Reading Trials on a Minibinder for ADP-Ribose Pyrophosphatase

The target is ADP-ribose pyrophosphatase from Wenxinia, an enzyme that cleaves ADP-ribose, and the binder is a 94-residue minibinder. Structures and outcomes here are all computed, not measured, and only experiments could confirm them.

Target sequence: MERKLEPAATSHNRAAFDGAKVALFVGERLVIMRRDDRPDIDYPGLLDFPGGGREGDETPLETVVRETREEVGLRLTEADMVWRRDFVSVSAPGWTVWFYVARLSASAEADIVLGDEGQGWELMTPHSFLSRSDAVPSLQHRLAVWLNGR

Starting binder sequence: MLSEKQREALLALADALKKLADEAKEKGEDDLHDKYLKIRDAALAYAKNGTEKDKKKVRDDAETLLDGAEFVVTDDGGAHLIDEKIGQVIPVVQ

Structure prediction before any mutation:
Amino acid sequence: MERKLEPAATSHNRAAFDGAKVALFVGERLVIMRRDDRPDIDYPGLLDFPGGGREGDETPLETVVRETREEVGLRLTEADMVWRRDFVSVSAPGWTVWFYVARLSASAEADIVLGDEGQGWELMTPHSFLSRSDAVPSLQHRLAVWLNGR
Amino acid sequence: MLSEKQREALLALADALKKLADEAKEKGEDDLHDKYLKIRDAALAYAKNGTEKDKKKVRDDAETLLDGAEFVVTDDGGAHLIDEKIGQVIPVVQ
Repeated sequence: MERKLEPAATSHNRAAFDGAKVALFVGERLVIMRRDDRPDIDYPGLLDFPGGGREGDETPLETVVRETREEVGLRLTEADMVWRRDFVSVSAPGWTVWFYVARLSASAEADIVLGDEGQGWELMTPHSFLSRSDAVPSLQHRLAVWLNGR
Repeated sequence: MLSEKQREALLALADALKKLADEAKEKGEDDLHDKYLKIRDAALAYAKNGTEKDKKKVRDDAETLLDGAEFVVTDDGGAHLIDEKIGQVIPVVQ
């Protein structure tokens, strides 16, 4: 279906969310980040997707667009999003988190610029990311949900 | 239609499930042993026949028997069981 992504419009959870993440394809591979290796954060040192916490009155789309630009220098628009879904936060049940899938051409690899946070970035195929024992489990699961067409 | 890489990944997944089933049996976890073998048999049938019905059986068995695990076959030739809290259910041999 070629209809554009609709704004978040469900009767609950749209205005009350904790953060947003994106499975971001550059060509056939995902942009993967490595979380800071600090004992005071969740999942220290694990492989992660671009994204982060809500600021102010942001929508989920605004959150993930801002975070992706800050973290890896890539500019996403609504048109780049091919899928979105809310989930219950694993680390903070009772809060909603948003998960997007986006696609950019392979040429966007040249535009990636690591921001000030995290330990680096790399490109991984879905198979490679799903195979890792050092990836954030909920992100592996949410990618799998999308791949299954749920 | 399964690619050759996807079929090989399914067979490897089935072998890993048998290994996990054997380990569960050694620990006296008979219910878990039976669950791994049921998913293994479904994965072998999917590897053999390649139908959407067989794929659905693996997904349904994984979800039901392993408390919501997602079974997925990737276009680039992987086959995975994924739990939301622990991640991959089957350790990949490096």

The modelled binder sits against two helical stretches of the target, one around His127 to Ser131 and the other from Pro137 to Asn148, plus nearby loops. Its strand 1 runs along the second stretch: the backbone of binder Phe71 hydrogen-bonds to target Asn148, while binder Val72 packs against Ala144, Leu147 and Asn148. Binder Glu70 forms a salt bridge with target Arg150. On strand 2, binder His80 hydrogen-bonds to target His127, and binder Ile82 packs against Leu130, Gln140 and His141. Binder Glu84, in a loop, pairs with target Arg142. Each trial below changes the working design, which is the best design so far.

1. Trial 1 makes the replacement G78A, on strand 2 of the binder. What does a single added methyl group do?
Prediction: the binder is less likely to bind, by the model, and the working design stays as it is. Gly78 only brushes target His127, whereas Ala78 packs against it. Elsewhere, Arg59 stops packing on Asn148 and Glu84 stops packing on Ser138. A plausible reading is that the small nonpolar contact does not repay those losses.

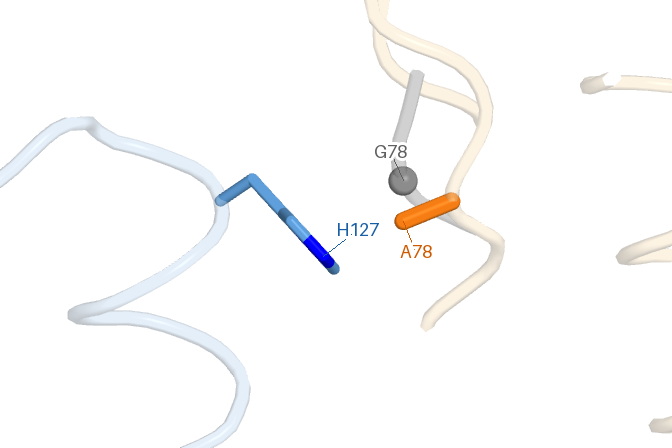
G78A close-up, with the old side chain in gray, the new one in orange and target His127 in blue. These views use one predicted model apiece and draw its polar contacts as dashes; the text follows the consensus of the predictions, so the two can differ.

2. Trial 2 makes the replacement G87S, on strand 3. How does a small polar side chain fare here?
Prediction: the change is predicted to diminish binding, so Gly87 is kept. Glycine lies lightly against target Pro137 and Gln140; serine adds only slight contact with Arg132 and Ser133. Binder Glu70 also gives up its salt bridge with Arg150, while binder Asp75 gains one. Perhaps there is little room for a side chain at this position.

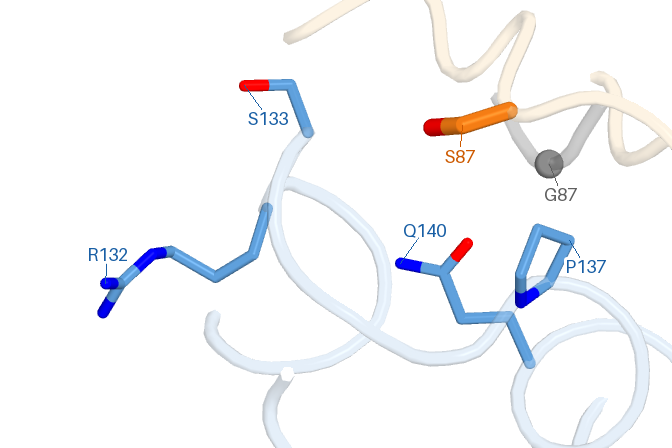
G87S close-up, with target Arg132, Ser133, Pro137 and Gln140.

3. Trial 3 makes the replacement E63D, on helix 3. Does a shorter acid serve as well?
Prediction: binding is about equally likely, by the model, and Glu63 stays. Glu63 only grazes target Arg150, and Asp63 has no lasting contact with the target. The negative charge is retained, and so little contact was at stake that a flat result is unsurprising.

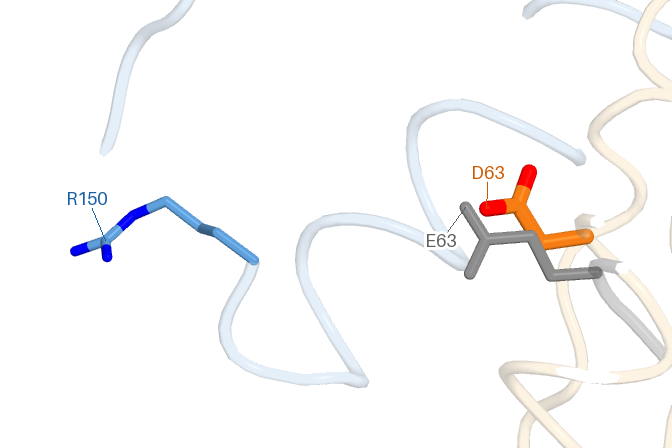
E63D close-up, with target Arg150.

4. Trial 4 makes the replacement K85N, in a loop. What follows when a long positive side chain becomes a short neutral one?
Prediction: the complex is predicted to be neither clearly stabilized nor destabilized, and Lys85 stays. Lysine touches target Pro137 lightly; asparagine lightly touches both Pro137 and Val90. Binder Glu70 loses its salt bridge with Arg150 in this model, yet the overall result hardly moves. Position 85 seems to carry little of the interface.

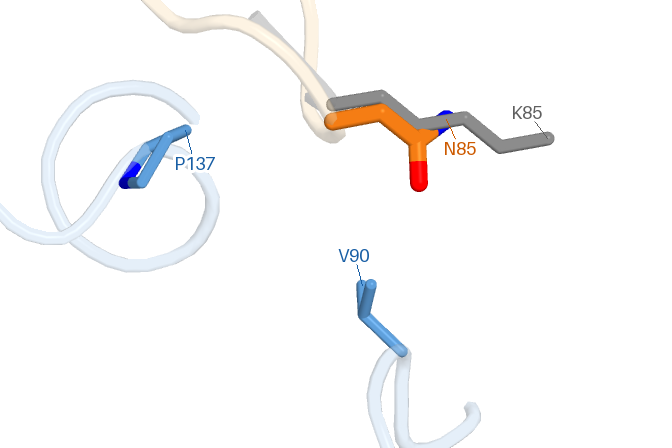
K85N close-up, with target Val90 and Pro137.

5. Trial 5 makes the replacement G78S, returning to strand 2. What does a hydroxyl group bring to this position?
Prediction: no real change in binding is expected, and Gly78 stays. Ser78 packs against target His127 and also hydrogen-bonds to it, which Ala78 could not do through its side chain. That polar contact may offset the cost of filling the position, though not enough to improve on glycine. The salt bridge to Arg150 again passes from binder Glu70 to Asp75.

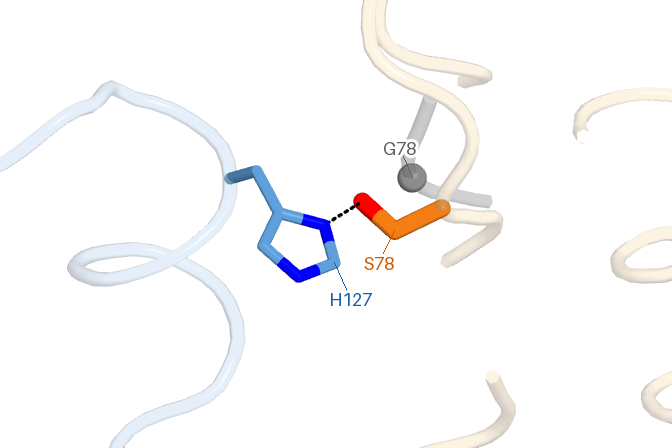
G78S close-up, with target His127.

6. Trial 6 makes the replacement I90K, in a loop near the end of the chain. What happens when a greasy side chain becomes a charged one?
Prediction: the replacement is predicted to boost binding, and Lys90 joins the working design. Neither side chain holds a steady contact with the target, and binder Val72 even loses its packing on Leu147. The contacts therefore do not explain the gain. Lysine is better suited than isoleucine to a water-exposed site, which may be part of it.

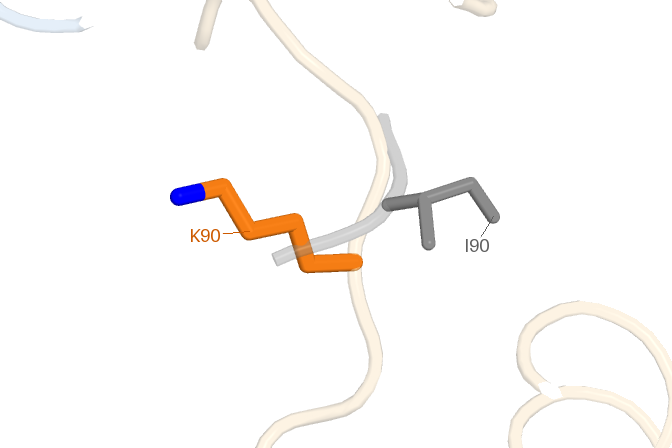
I90K close-up, with the old binder laid onto the new pose and no target residue close enough to be drawn.

7. Trial 7 makes the replacement E84A, in the loop after strand 2. How much rests on this acidic side chain?
Prediction: the change is predicted to destabilize the complex, so Glu84 is retained. Glu84 packs on target Val90, Ser138 and His141, shares a backbone-to-backbone hydrogen bond with Ser138, and forms a salt bridge with Arg142. Ala84 keeps only the packing on His141. Losing a negative charge that faces a positive one probably contributes.

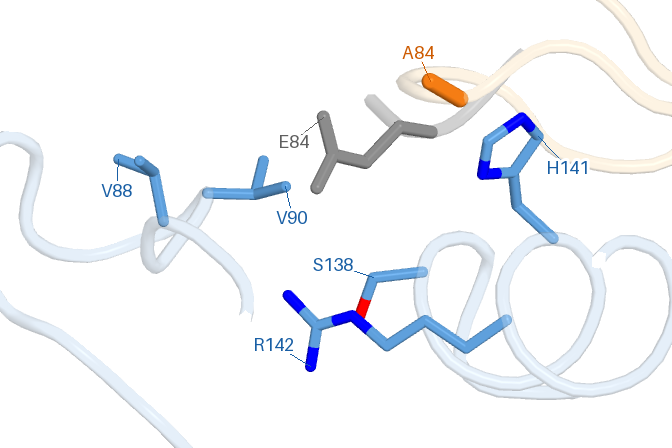
E84A close-up, with target Val88, Val90, Ser138, His141 and Arg142.

8. Trial 8 makes the replacement D83P, on strand 2. Can this strand take a proline?
Prediction: the binder is far less likely to bind, by the model, and Asp83 stays. Asp83 only skims target Pro137 and His141, and Pro83 still skims His141. Binder Glu70 loses its salt bridge with Arg150, as it also does in trials that come out flat, and several neighbors gain contacts, including Ile82 with Ala144. The contact list does not account for so large a drop. Proline's rigid ring may disturb the strand itself.

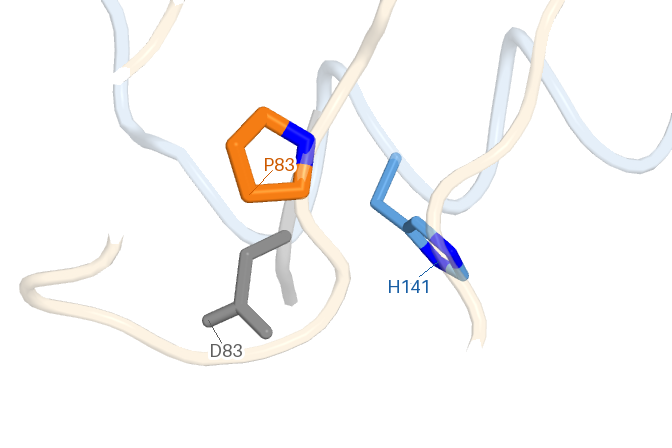
D83P close-up, with target His141.

9. Trial 9 makes the replacement R59K, on helix 3. Is one positive side chain as good as another?
Prediction: binding is predicted to diminish greatly, and Arg59 remains. Arg59 packs on target Asn148 and Arg150, despite sitting near Arg150's like charge; Lys59 packs on Asn148 alone. Binder Glu70 also loses its salt bridge with Arg150, although Asp75 gains one. These shifts look too modest to explain the size of the fall.

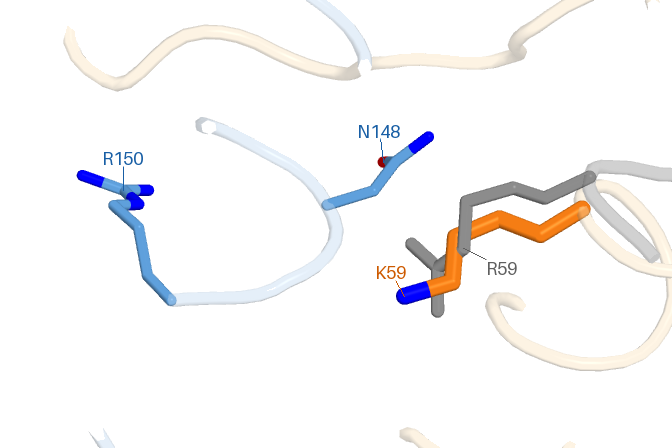
R59K close-up, with target Asn148 and Arg150.

10. Trial 10 makes the replacement Q88P, on strand 3. What if a flexible polar side chain gives way to a rigid ring?
Prediction: the complex is predicted to be stabilized, and Pro88 enters the working design beside Lys90. Gln88 hydrogen-bonds to the backbone of target Ser131 and Arg132. Pro88 gives those up for light touches on Leu130, Ser131, Arg132 and Gln140. Meanwhile binder Val72 packs on Leu147 and Asn148, and Asp76 hydrogen-bonds to Thr125. Proline's rigidity may help hold this edge in place.

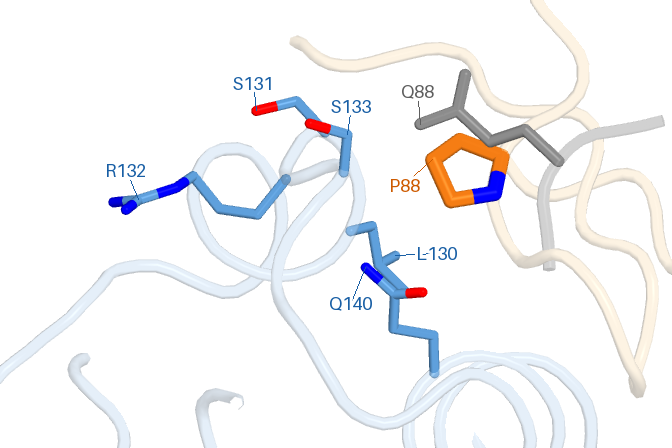
Q88P close-up, with target Leu130, Ser131, Arg132, Ser133 and Gln140.

11. Trial 11 makes the replacement V58A, on helix 3. Does trimming this side chain matter?
Prediction: the binder is more likely to bind, by the model, and Ala58 is carried forward with Lys90 and Pro88. Neither valine nor alanine steadily touches the target. Around target Arg150, binder Asp75 gains a salt bridge while Glu63 loses one, which is an exchange more than a clear gain. The contacts leave the improvement unexplained; alanine's strong preference for helices is one possible factor.

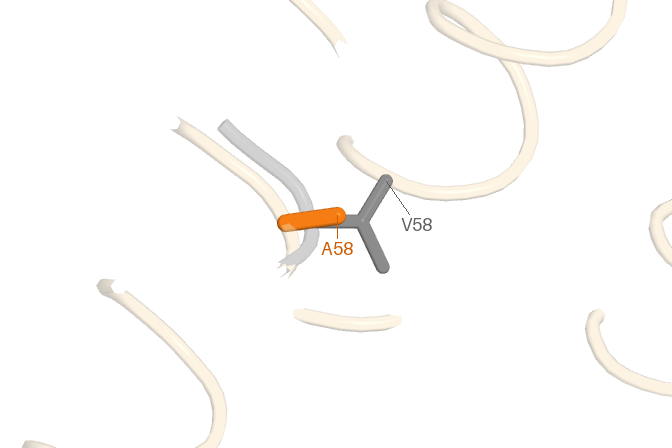
V58A close-up, with no target residue close enough to be drawn.

12. Trial 12 makes the replacement G68V, in the loop before strand 1. Can this glycine carry a branched side chain?
Prediction: the change is predicted to destabilize the complex severely, so Gly68 is kept. The backbone at position 68 hydrogen-bonds to target His141 both before and after, so the contacts offer no explanation. Valine's extra bulk may be poorly tolerated in this loop.

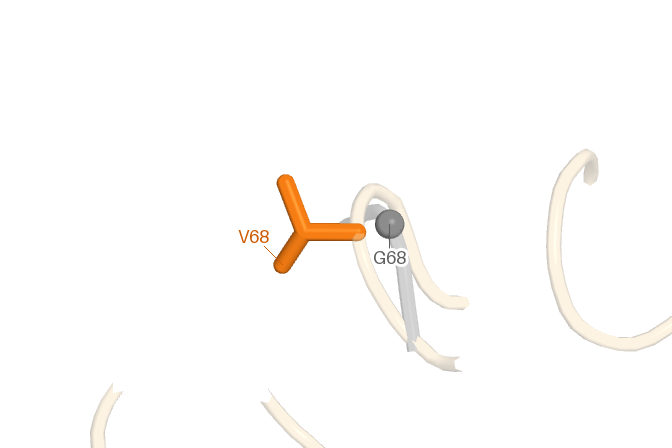
G68V close-up, with no target residue close enough to be drawn.

13. Trial 13 makes the replacement G87A, back on strand 3. Does a methyl group fit where serine was tried?
Prediction: the binder is much less likely to bind, by the model, and Gly87 stays. The whole binder shifts on the target. Ala87 has no steady contact, and Glu84 loses its packing on Val90 and Ser138 along with its backbone hydrogen bond to Ser138. Pro88 turns instead toward target Leu46 and Pro137. As with serine, an added side chain seems unwelcome here.

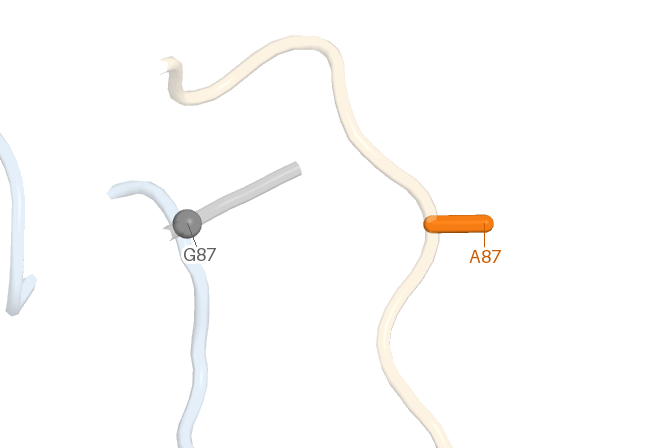
G87A close-up, with the old binder laid onto the new pose and no target residue close enough to be drawn.

14. Trial 14 makes the replacement D75W, in the loop after strand 1. What does a large aromatic ring offer in place of an acid?
Prediction: binding is expected to be about the same, and Asp75 stays. Asp75 forms a salt bridge with target Arg150; Trp75 gives that up and packs on Phe25, Glu28 and Pro126. Binder Glu63 and Glu70 then take over Arg150. New packing and substitute salt bridges may together balance the loss.

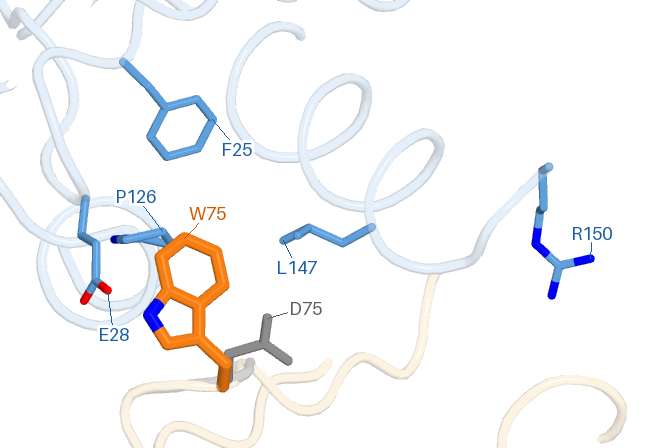
D75W close-up, with target Phe25, Glu28, Pro126, Leu147 and Arg150.

15. Trial 15 makes the replacement D75S, at the same loop position. What if the charge goes and no large ring replaces it?
Prediction: the complex is predicted to be about as stable as before, and Asp75 stays again. Ser75 has no steady contact with the target, but binder Glu63 and Glu70 once more form salt bridges with Arg150. Nearby acids apparently can stand in for Asp75.

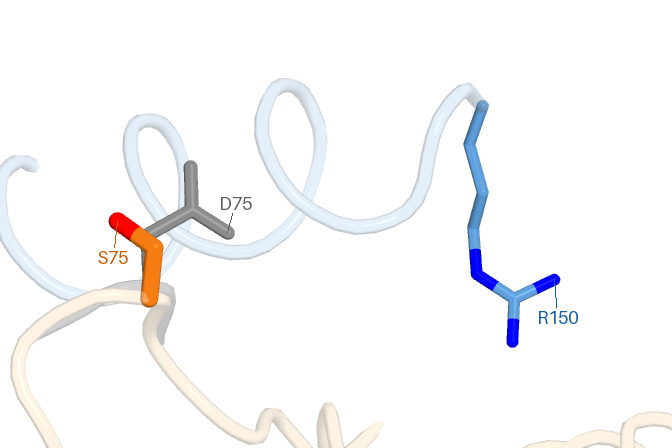
D75S close-up, with target Arg150.

16. Trial 16 makes the replacement R59K, now in a working design that carries Lys90, Pro88 and Ala58. Does the earlier answer hold?
Prediction: this time there is little change in predicted binding, and Arg59 stays. Arg59 hydrogen-bonds to the backbone of target Asn148 and packs on it; Lys59 keeps only the packing. Lysine retains the positive charge, which may be enough in this setting. The cost of this replacement seems to depend on the rest of the design.

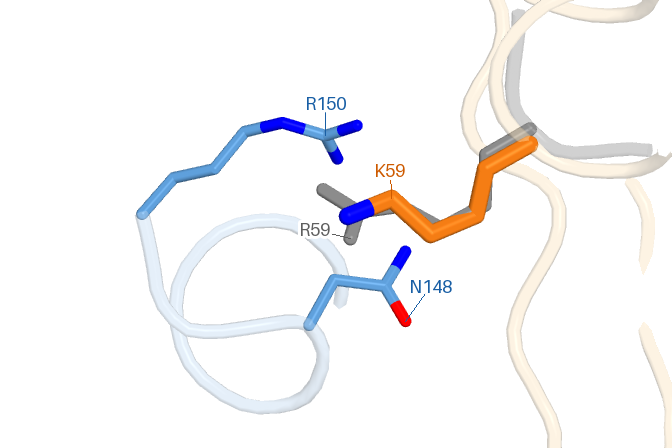
R59K close-up in the later working design, with target Asn148 and Arg150.

17. Trial 17 makes the replacement P88E, on strand 3. Can a charged, flexible side chain take proline's place?
Prediction: binding is predicted to diminish greatly, and Pro88 is kept. Glu88 has no steady contact with the target, and the binder shifts. Thr74 loses its packing on Pro126, Asp76 its hydrogen bond to the backbone of His127, and Glu84 its backbone hydrogen bond to Ser138. A flexible charged side chain seems a poor substitute for a compact ring here.

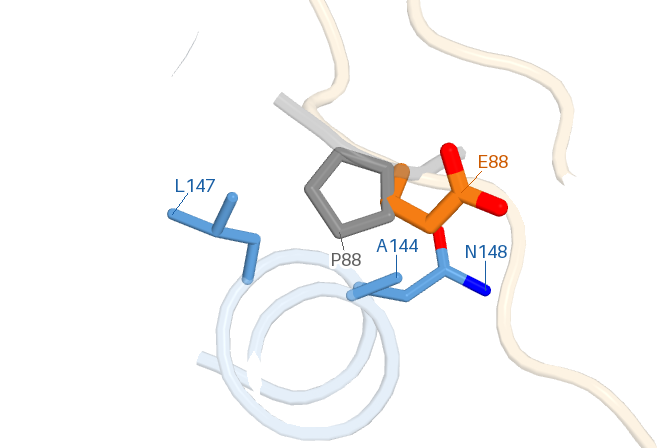
P88E close-up, with the old binder laid onto the new pose and target Ala144, Leu147 and Asn148.

The best design overall is the one reached in trial 11, carrying I90K + Q88P + V58A. It is predicted to bind far better than the starting design.

Final binder sequence: MLSEKQREALLALADALKKLADEAKEKGEDDLHDKYLKIRDAALAYAKNGTEKDKKKARDDAETLLDGAEFVVTDDGGAHLIDEKIGPVKPVVQ

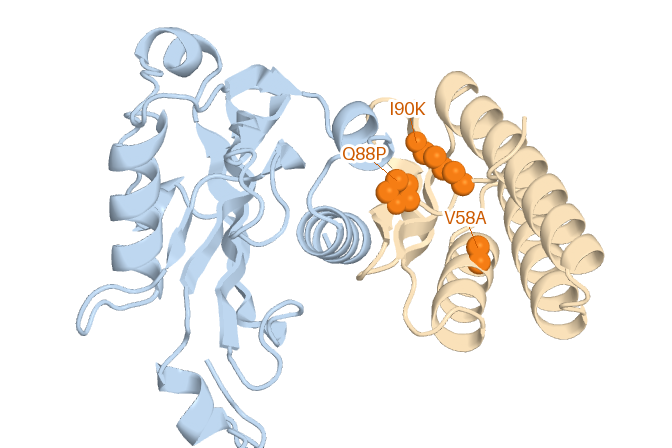
The whole final complex, with the target in pale blue, the binder in pale orange and the side chains that differ from the start as orange spheres.

What does this target want from a binder? In the final model, the core is binder strand 1 against the target's last helix: Phe71 hydrogen-bonds through its backbone to Asn148, and Val72 packs on Ala144, Leu147 and Asn148. Ile82 adds nonpolar packing on Leu130, Gln140 and His141, while His80 and Asp76 supply polar contacts around His127. These positions were never replaced, so their importance is inferred from contacts alone.

Among the positions tested, the predictions favor an acid at 84, near Ser138 and Arg142, and glycine at 68 and 87. At 78, glycine or serine is favored over alanine. Proline is favored at 88 over glutamine or glutamate, but not at 83 in place of aspartate. Lysine at 90 is favored over isoleucine, and in the final model it hydrogen-bonds to the backbone of Ser131. Alanine at 58 is favored over valine, for reasons the interface does not show.

Target Arg150 appears to welcome negative charge, but Glu63, Glu70 and Asp75 seem able to share that role, so no single salt bridge there looks decisive. Arginine at 59 is the safer choice, since lysine ranged from very costly to neutral depending on the design around it. The predictions advise against adding bulk at glycines 68 and 87 or removing the acid at 84, and they suggest that a new contact does not by itself mean a better binder.